A lone cysteine sits on a helix of the target, the chemotaxis protein CheY from Pseudomonadaceae, between a patch of hydrophobic side chains and a pair of glutamates. A helical minibinder of 94 residues is modelled against this surface.

Target sequence: MRILLVEDDPILALIAACALEEEGHQIVGPAYDDQQALALVESQGADIALVDINLAGHDEGVSLVRNLRQRHGIASVFVSGQPEAARKNADVALGLLRKPYEPSDLARCVDVAQAILEGGAPLPTPLPATLEIFSSGYINDPKGAGT

Starting binder: SNMTPAEFESSWRTLLRLVEKRAERIREEARASSDRAELARLYAALERILNEFKKAYARLERAGVVDPRVERQYESLAFRLPAALKEVFRLLNR

Predicted complex (target, then binder):
Amino acid sequence: MRILLVEDDPILALIAACALEEEGHQIVGPAYDDQQALALVESQGADIALVDINLAGHDEGVSLVRNLRQRHGIASVFVSGQPEAARKNADVALGLLRKPYEPSDLARCVDVAQAILEGGAPLPTPLPATLEIFSSGYINDPKGAGT
Amino acid sequence: SNMTPAEFESSWRTLLRLVEKRAERIREEARASSDRAELARLYAALERILNEFKKAYARLERAGVVDPRVERQYESLAFRLPAALKEVFRLLNR
């Protein structure tokens, strides 16, 4: 898959990119803020996004995920050390990957997201303990049209 | 997002390990390949890793979080990556 990676920490961004490229994915980014992320989507597109909720010390990751869904039809997984903000916005994302996570958790998160997006496929199990899938929001209305 | 010193140390060590592992996997694949298109793709992948590793380090320097130990670890790996890139370049052009 082509994966938009939005993470402002340069260490975590490159860790994620290396881990996902090792599994044969293509990385769009890393983007370090919402403006870079949107520019990359406009020029390259993406199949899914992994978005840190707290970009540049602000909670701009939620608004970015909403924009990606509504304007670009791109599904997102939140990445956060502060899971409450992600849970309050479960309607716009597939789920939440909690920090800290192991690089293998990230690869598994992408496998689960792909299975959800392909529809009808059994989810890879067991899920990483760090991954929480939001069951009622995005999966039932991926474009966010009625909710 | 701010890291504690312990989180920074753990993440930095993980990054070094993954960059080195990825670079070595690319070198191994290149040595095993006779396909010019595959070699070109592997060269580009290795070049991207080197460029992104340097960019990440430059951001850490600007943030003021690089101490002499972090600098030595960066240099140890960063100086070996151009040799890997040169090796794949030679294979691509044989």
């Amino acid at each position: 898959m082509r994966i938009l990676l939005v993470e402002d920490d340069p260490i975590l961004a490159l860790i994620a990119a290396c881990a996902l490229e090792e599994e044969g994915h293509q990385i769009v980014g890393p983007a370090y803020d919402d403006q870079q992320a949107l520019a990359l989507v406009e020029s390259q597109g993406a199949d899914i996004a992994l978005v840190d909720i707290n970009l540049a010390g602000h909670d701009e990751g939620v608004s970015l995920v909403r924009n990606l869904r509504q304007r670009h039809g791109i599904a997102s997984v939140f990445v956060s050390g502060q899971p409450e903000a992600a849970r309050k916005n479960a309607d716009v994302a597939l789920g939440l990957l909690r920090k800290p996570y192991e690089p293998s958790d990230l690869a598994r998160c992408v496998d689960v997201a792909q299975a959800i997006l392909e529809g009808g496929a059994p989810l890879p199990t067991p899920l990483p303990a760090t991954l929480e899938i939001f069951s009622s929001g995005y999966i039932n209305d991926p474009k966010g049209a009625g909710t | 997002s701010n890291m504690t010193p312990a989180e920074f140390e753990s993440s930095w060590r993980t990054l070094l390990r993954l960059v080195e592992k990825r670079a070595e996997r690319i070198r191994e694949e290149a040595r095993a390949s006779s396909d010019r298109a595959e070699l070109a793709r592997l060269y580009a992948a290795l070049e991207r890793i080197l460029n992104e590793f340097k960019k990440a380090y430059a951001r850490l320097e600007r943030a003021g979080v690089v101490d002499p130990r972090v600098e030595r670890q960066y240099e140890s790996l960063a100086f070996r990556l151009p040799a890997a890139l040169k090796e794949v370049f030679r294979l691509l052009n044989r």

All structures and binding outcomes here are computed, and none has been tested by experiment.

The binder's first helix runs past target I11, L14 and I15 toward E21 and E22, while its second helix reaches target P10, L14 and E21. Each variant is made from the best design so far, the incumbent, and compared with it.

In the R22A variant, predicted recognition of the target is far poorer. R22, on the binder's first helix, lies against target E21 and forms a salt bridge with E22. Alanine has neither the reach nor the charge for this, and the variant cannot be placed reliably on the target.

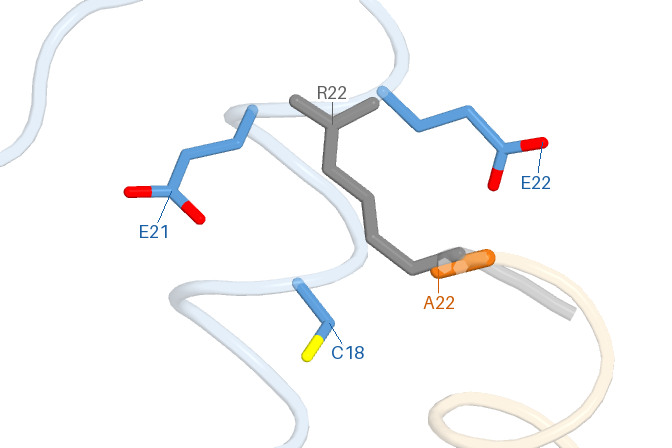
R22A is shown with the old side chain in gray, the new one in orange, and target C18, E21 and E22 in blue. Each close-up shows one of several predicted models, with close polar atoms joined by dashes; the text goes by what most predictions agree on, which may be fewer bonds.

Relative to the incumbent, L18Q greatly weakens the modelled association. This first-helix leucine rests on target I15 and P103. Glutamine keeps only P103, and binder R22 loses its packing against target E21. A polar amide is probably a poor match for this hydrophobic spot.

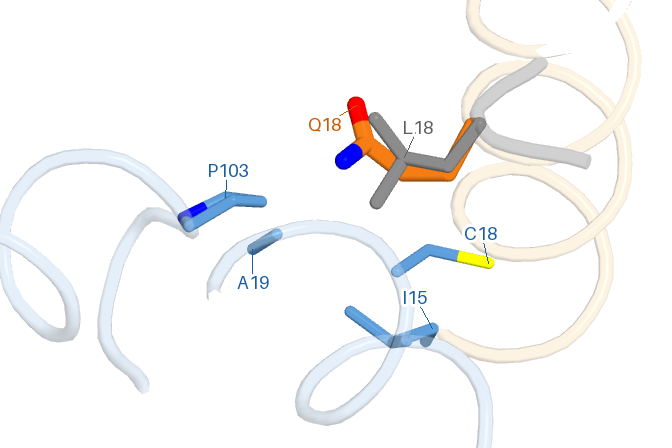
L18Q is shown beside target I15, C18, A19 and P103.

With R48K and V65Q, the binder is expected to bind more strongly. Lysine preserves the second helix's salt bridge to target E21, while loop position 65 makes no lasting contact before or after. The contacts do not explain the gain, and neither mutation can be credited alone. Both pass into the new incumbent.

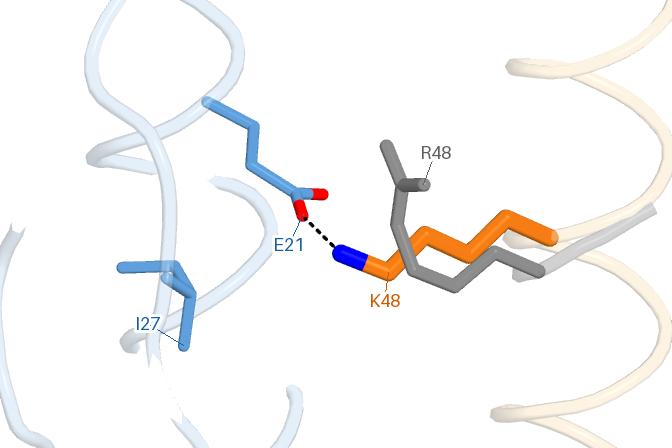
R48K is shown with target E21 and I27.

Carrying K48D and R59L, the binder is predicted to bind less readily. Aspartate gives up the salt bridge to target E21, whose charge it shares. On the same helix, R59 hydrogen-bonds to the backbone of target D8 and leans on P10 and Y32, whereas leucine retains only P10. Binder W12 and L60 also lose contact with target I11 and P10, respectively. Either mutation could be responsible.

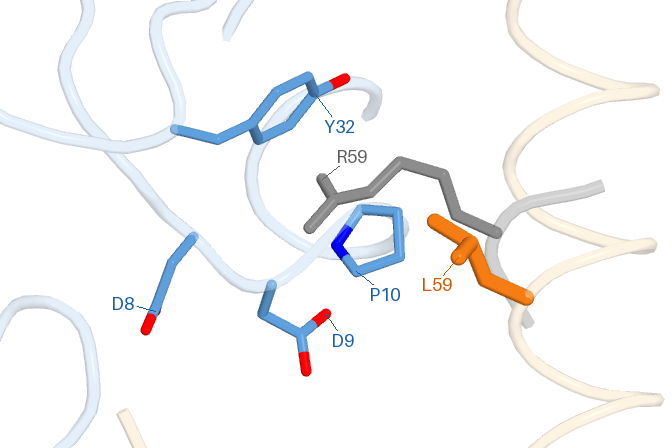
R59L is shown near target D8, D9, P10 and Y32.

In the models, V19Y with L60Q appears to compromise binding severely. On the first helix, tyrosine meets target C18 where valine met L14. On the second, glutamine abandons leucine's contacts with target P10 and I11. Binder F53, A56 and R59 lose contacts too, suggesting that the pair unseats the second helix.

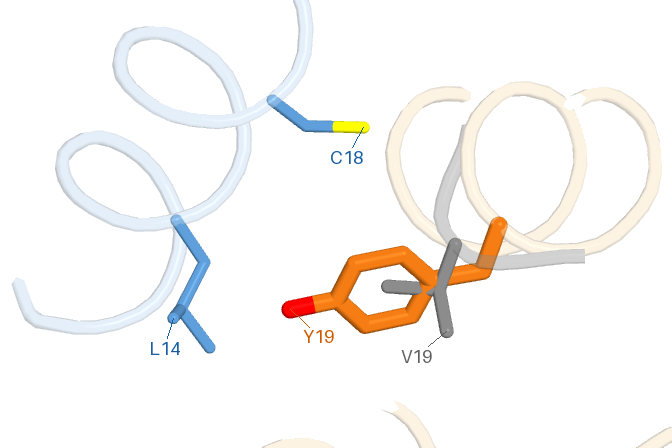
V19Y is shown with target L14 and C18.

In the variant combining S11T and L18F, computed recognition is far poorer. On the first helix, threonine settles against target I11, which serine only grazed. Phenylalanine keeps target P103 but trades I15 for C18 and A19. The ring may fit less well than leucine, although its effect is not isolated.

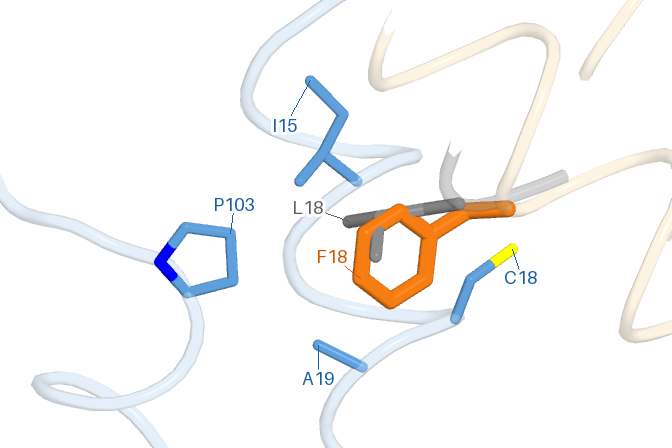
L18F is shown beside target I15, C18, A19 and P103.

Compared with the incumbent, R22Y sharply weakens the predicted association. As with alanine, no dependable bound arrangement emerges. A large neutral ring seems no substitute for a flexible, positive side chain beside the target's glutamates.

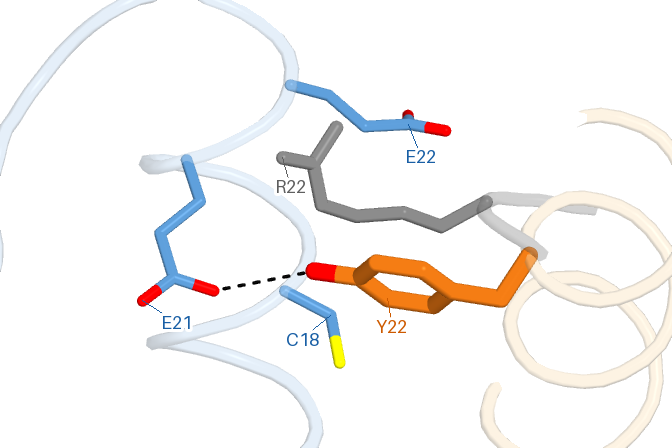
R22Y is shown with target C18, E21 and E22.

If the binder receives S1G, it is expected to bind about as strongly. The terminal serine has no persistent contact in this incumbent, while glycine makes a backbone hydrogen bond to target D8. A bond from a presumably mobile chain end may be worth little, and the mutation is not kept.

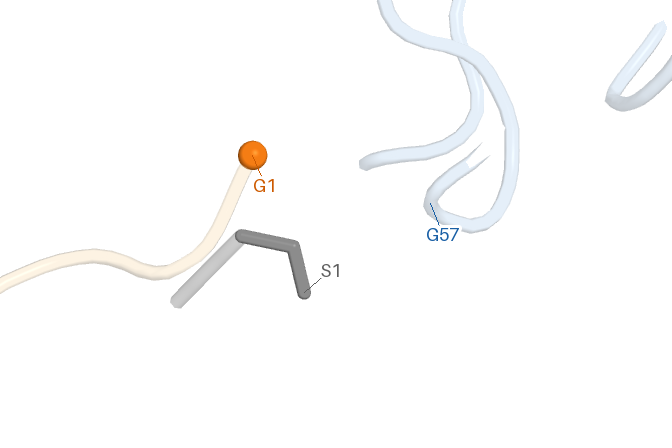
S1G is shown near target G57.

Bearing R22H, the binder engages the target less readily in the prediction. Histidine still touches target E21, but the salt bridge to E22 disappears, as does the one from binder R25. The retained packing may explain why this mostly neutral residue costs less than alanine or tyrosine.

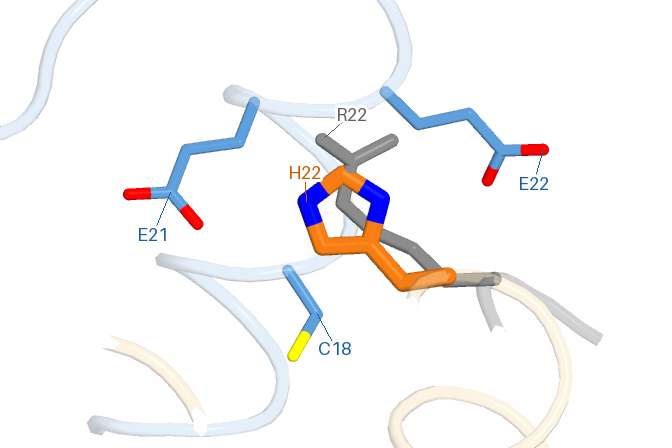
R22H is shown with target C18, E21 and E22.

By computation, F53H appears to impair binding greatly. F53, on the binder's second helix, presses against target L14, which histidine scarcely reaches. The smaller, more polar ring probably covers that leucine poorly.

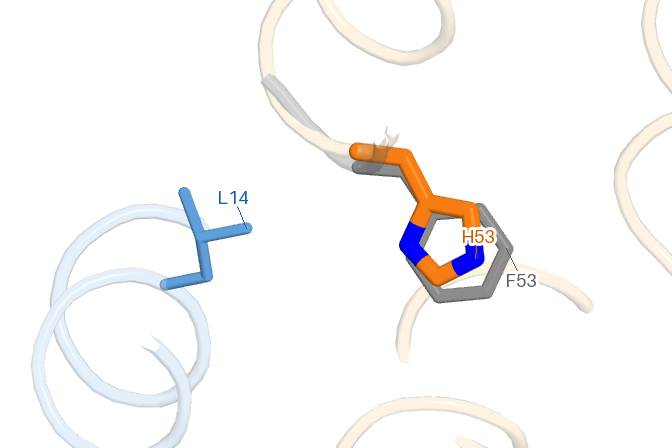
F53H is shown beside target L14.

In the R22L and R59K variant, predicted recognition is much poorer. Leucine removes the charge that paired with target E22. Lysine stays positive but lacks the guanidinium group of the arginine that met target D8, P10 and Y32. No trustworthy complex results, and the earlier changes at binder position 22 suggest that R22L could suffice to cause this.

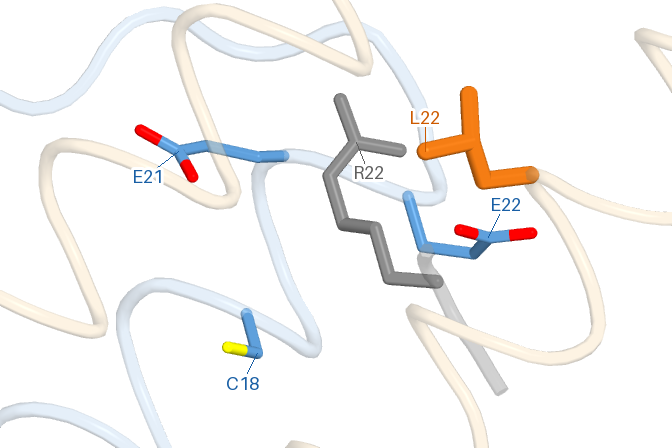
R22L is shown with target C18, E21 and E22, with the variant laid onto the earlier design's pose.

Relative to the incumbent, F53N greatly weakens the computed association. Asparagine, like histidine, only brushes target L14. Together these single mutations suggest that the position needs a large nonpolar surface.

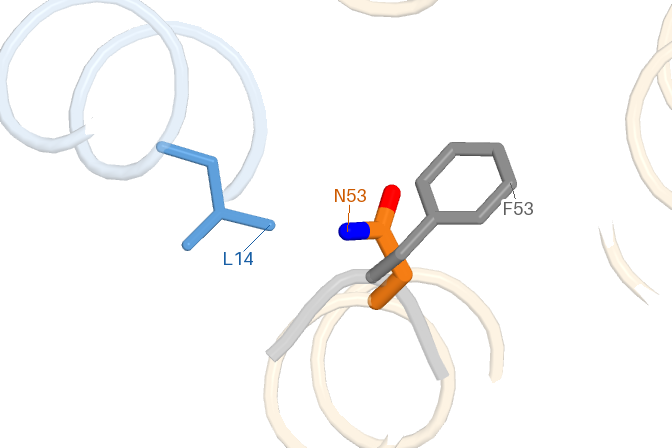
F53N is shown beside target L14.

Given L18H and L60I, the binder is expected to bind far less strongly. Histidine holds neither target I15 nor P103, and isoleucine keeps target I11 but loses P10. Polarity at binder position 18 is again a plausible cause, though the altered branching at 60 may contribute.

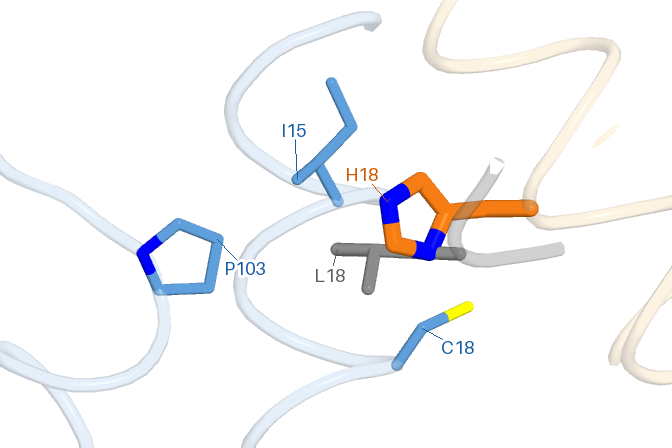
L18H is shown near target I15, C18 and P103.

Carrying L15A, the binder is predicted to bind more readily. This first-helix leucine touches target I11, L14 and I15, whereas alanine touches only I15, so its own contacts do not explain the gain. A smaller side chain may let its neighbours settle better. L15A joins the incumbent, in which binder L18 also reaches target C18, and binder K48 hydrogen-bonds to the backbone of target I27 and G29 instead of pairing with E21.

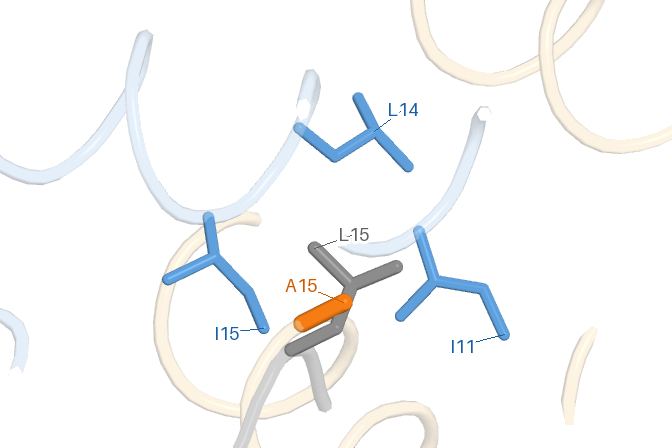
L15A is shown with target I11, L14 and I15.

In the models, S34R with E52D appears roughly neutral. Loop position 34 stays clear of the target. On the second helix, E52 rests on target P30, while aspartate lies near the like charge of target E21. Binder K48 regains its salt bridge to that glutamate, but the hydrogen bonds to the backbone of target I27 and D8 are lost. These shifts may offset one another, and the incumbent stands.

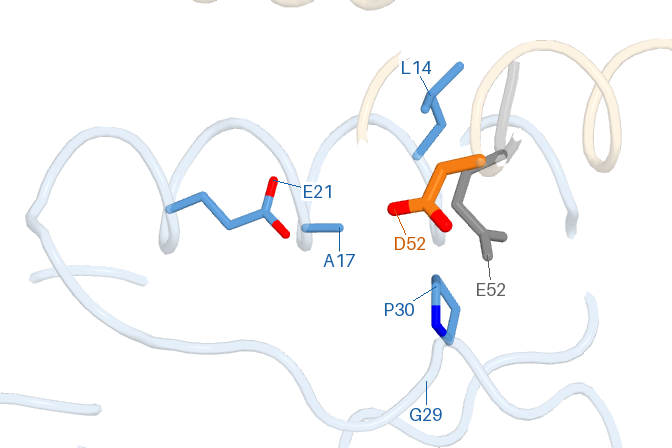
E52D is shown among target L14, A17, E21, G29 and P30.

In the variant with S34R alone, predicted recognition is essentially intact. Neither serine nor arginine engages the target from this loop, so the added charge presumably finds no partner. It is not retained.

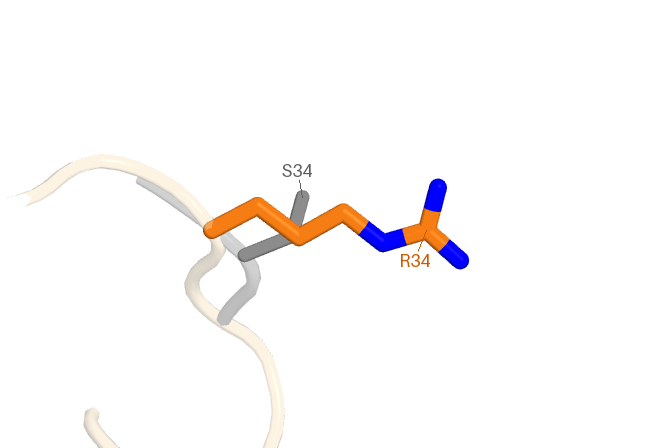
S34R is shown with no target residue close enough to draw.

Against the incumbent, L39I leaves the modelled association about the same. It exchanges similar hydrophobic residues on the second helix, away from the interface, and is not carried forward.

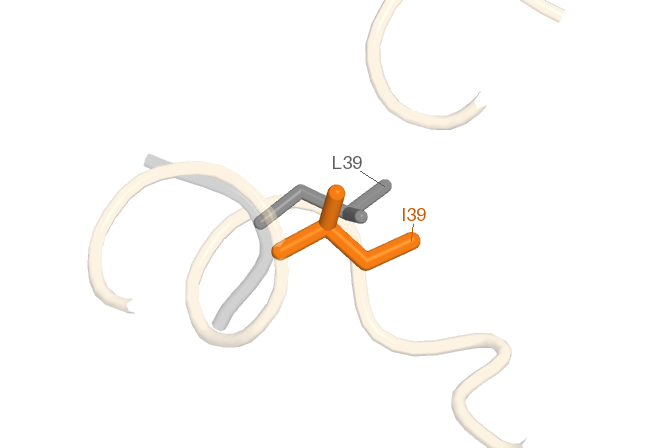
L39I is shown with no target residue near enough to include.

If the binder takes L18Y and R25E, it is expected to bind less strongly. Tyrosine keeps leucine's contacts and adds target A19. Farther along the first helix, glutamate replaces a salt bridge to target E22 with a like charge. Binder K21 picks up a bridge to that residue, but binder R22 loses its own, and contacts with target L12 and I27 lapse. Repulsion is a likely cause, though the ring may share the blame.

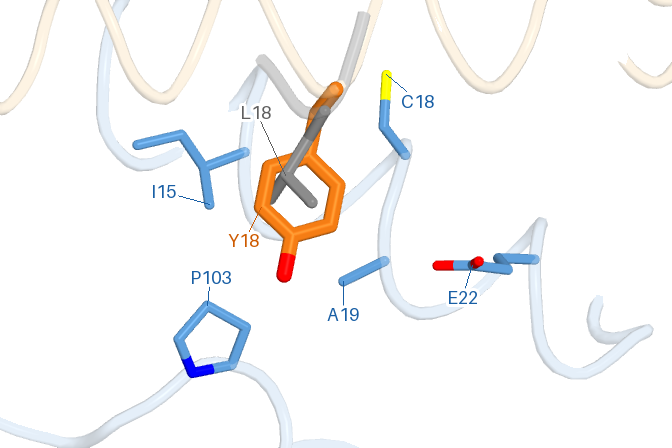
L18Y is shown beside target I15, C18, A19, E22 and P103.

The best design overall carries L15A, R48K and V65Q. It is predicted to bind far better than the starting binder, and its interface is modelled with confidence.

Final binder: SNMTPAEFESSWRTALRLVEKRAERIREEARASSDRAELARLYAALEKILNEFKKAYARLERAGQVDPRVERQYESLAFRLPAALKEVFRLLNR

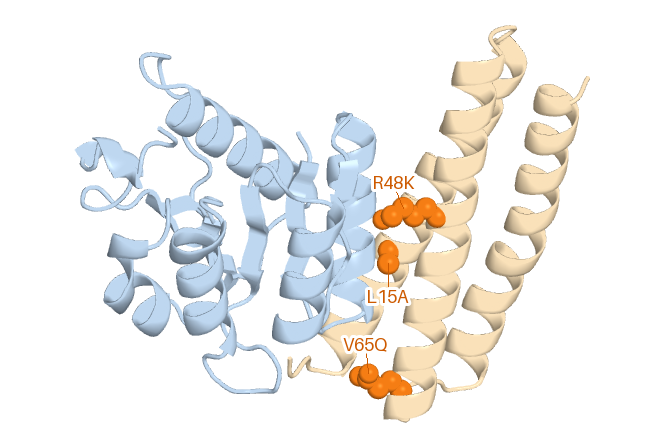
The final complex is shown with the target in pale blue, the binder in pale orange, and side chains that differ from the start as orange spheres.

The predictions favor a binder that covers the target's hydrophobic patch with nonpolar side chains of suitable size. Binder L18 lies on target I15, C18 and P103, binder V19 and F53 on target L14, and binder L60 on target P10 and I11. At binder position 15, alanine does better than leucine.

Around this patch, they favor positive side chains that can donate hydrogen bonds. The clearest case is binder R22, which joins R25 opposite target E22. Binder K48 and R59 bond to the target's backbone, although the evidence for them and for R25 comes from paired mutations. The changes to avoid are loss of the charge at binder position 22, polar residues at 18 or 53, and, less certainly, aromatic rings at 18 or 19 and acidic residues at 25 or 48.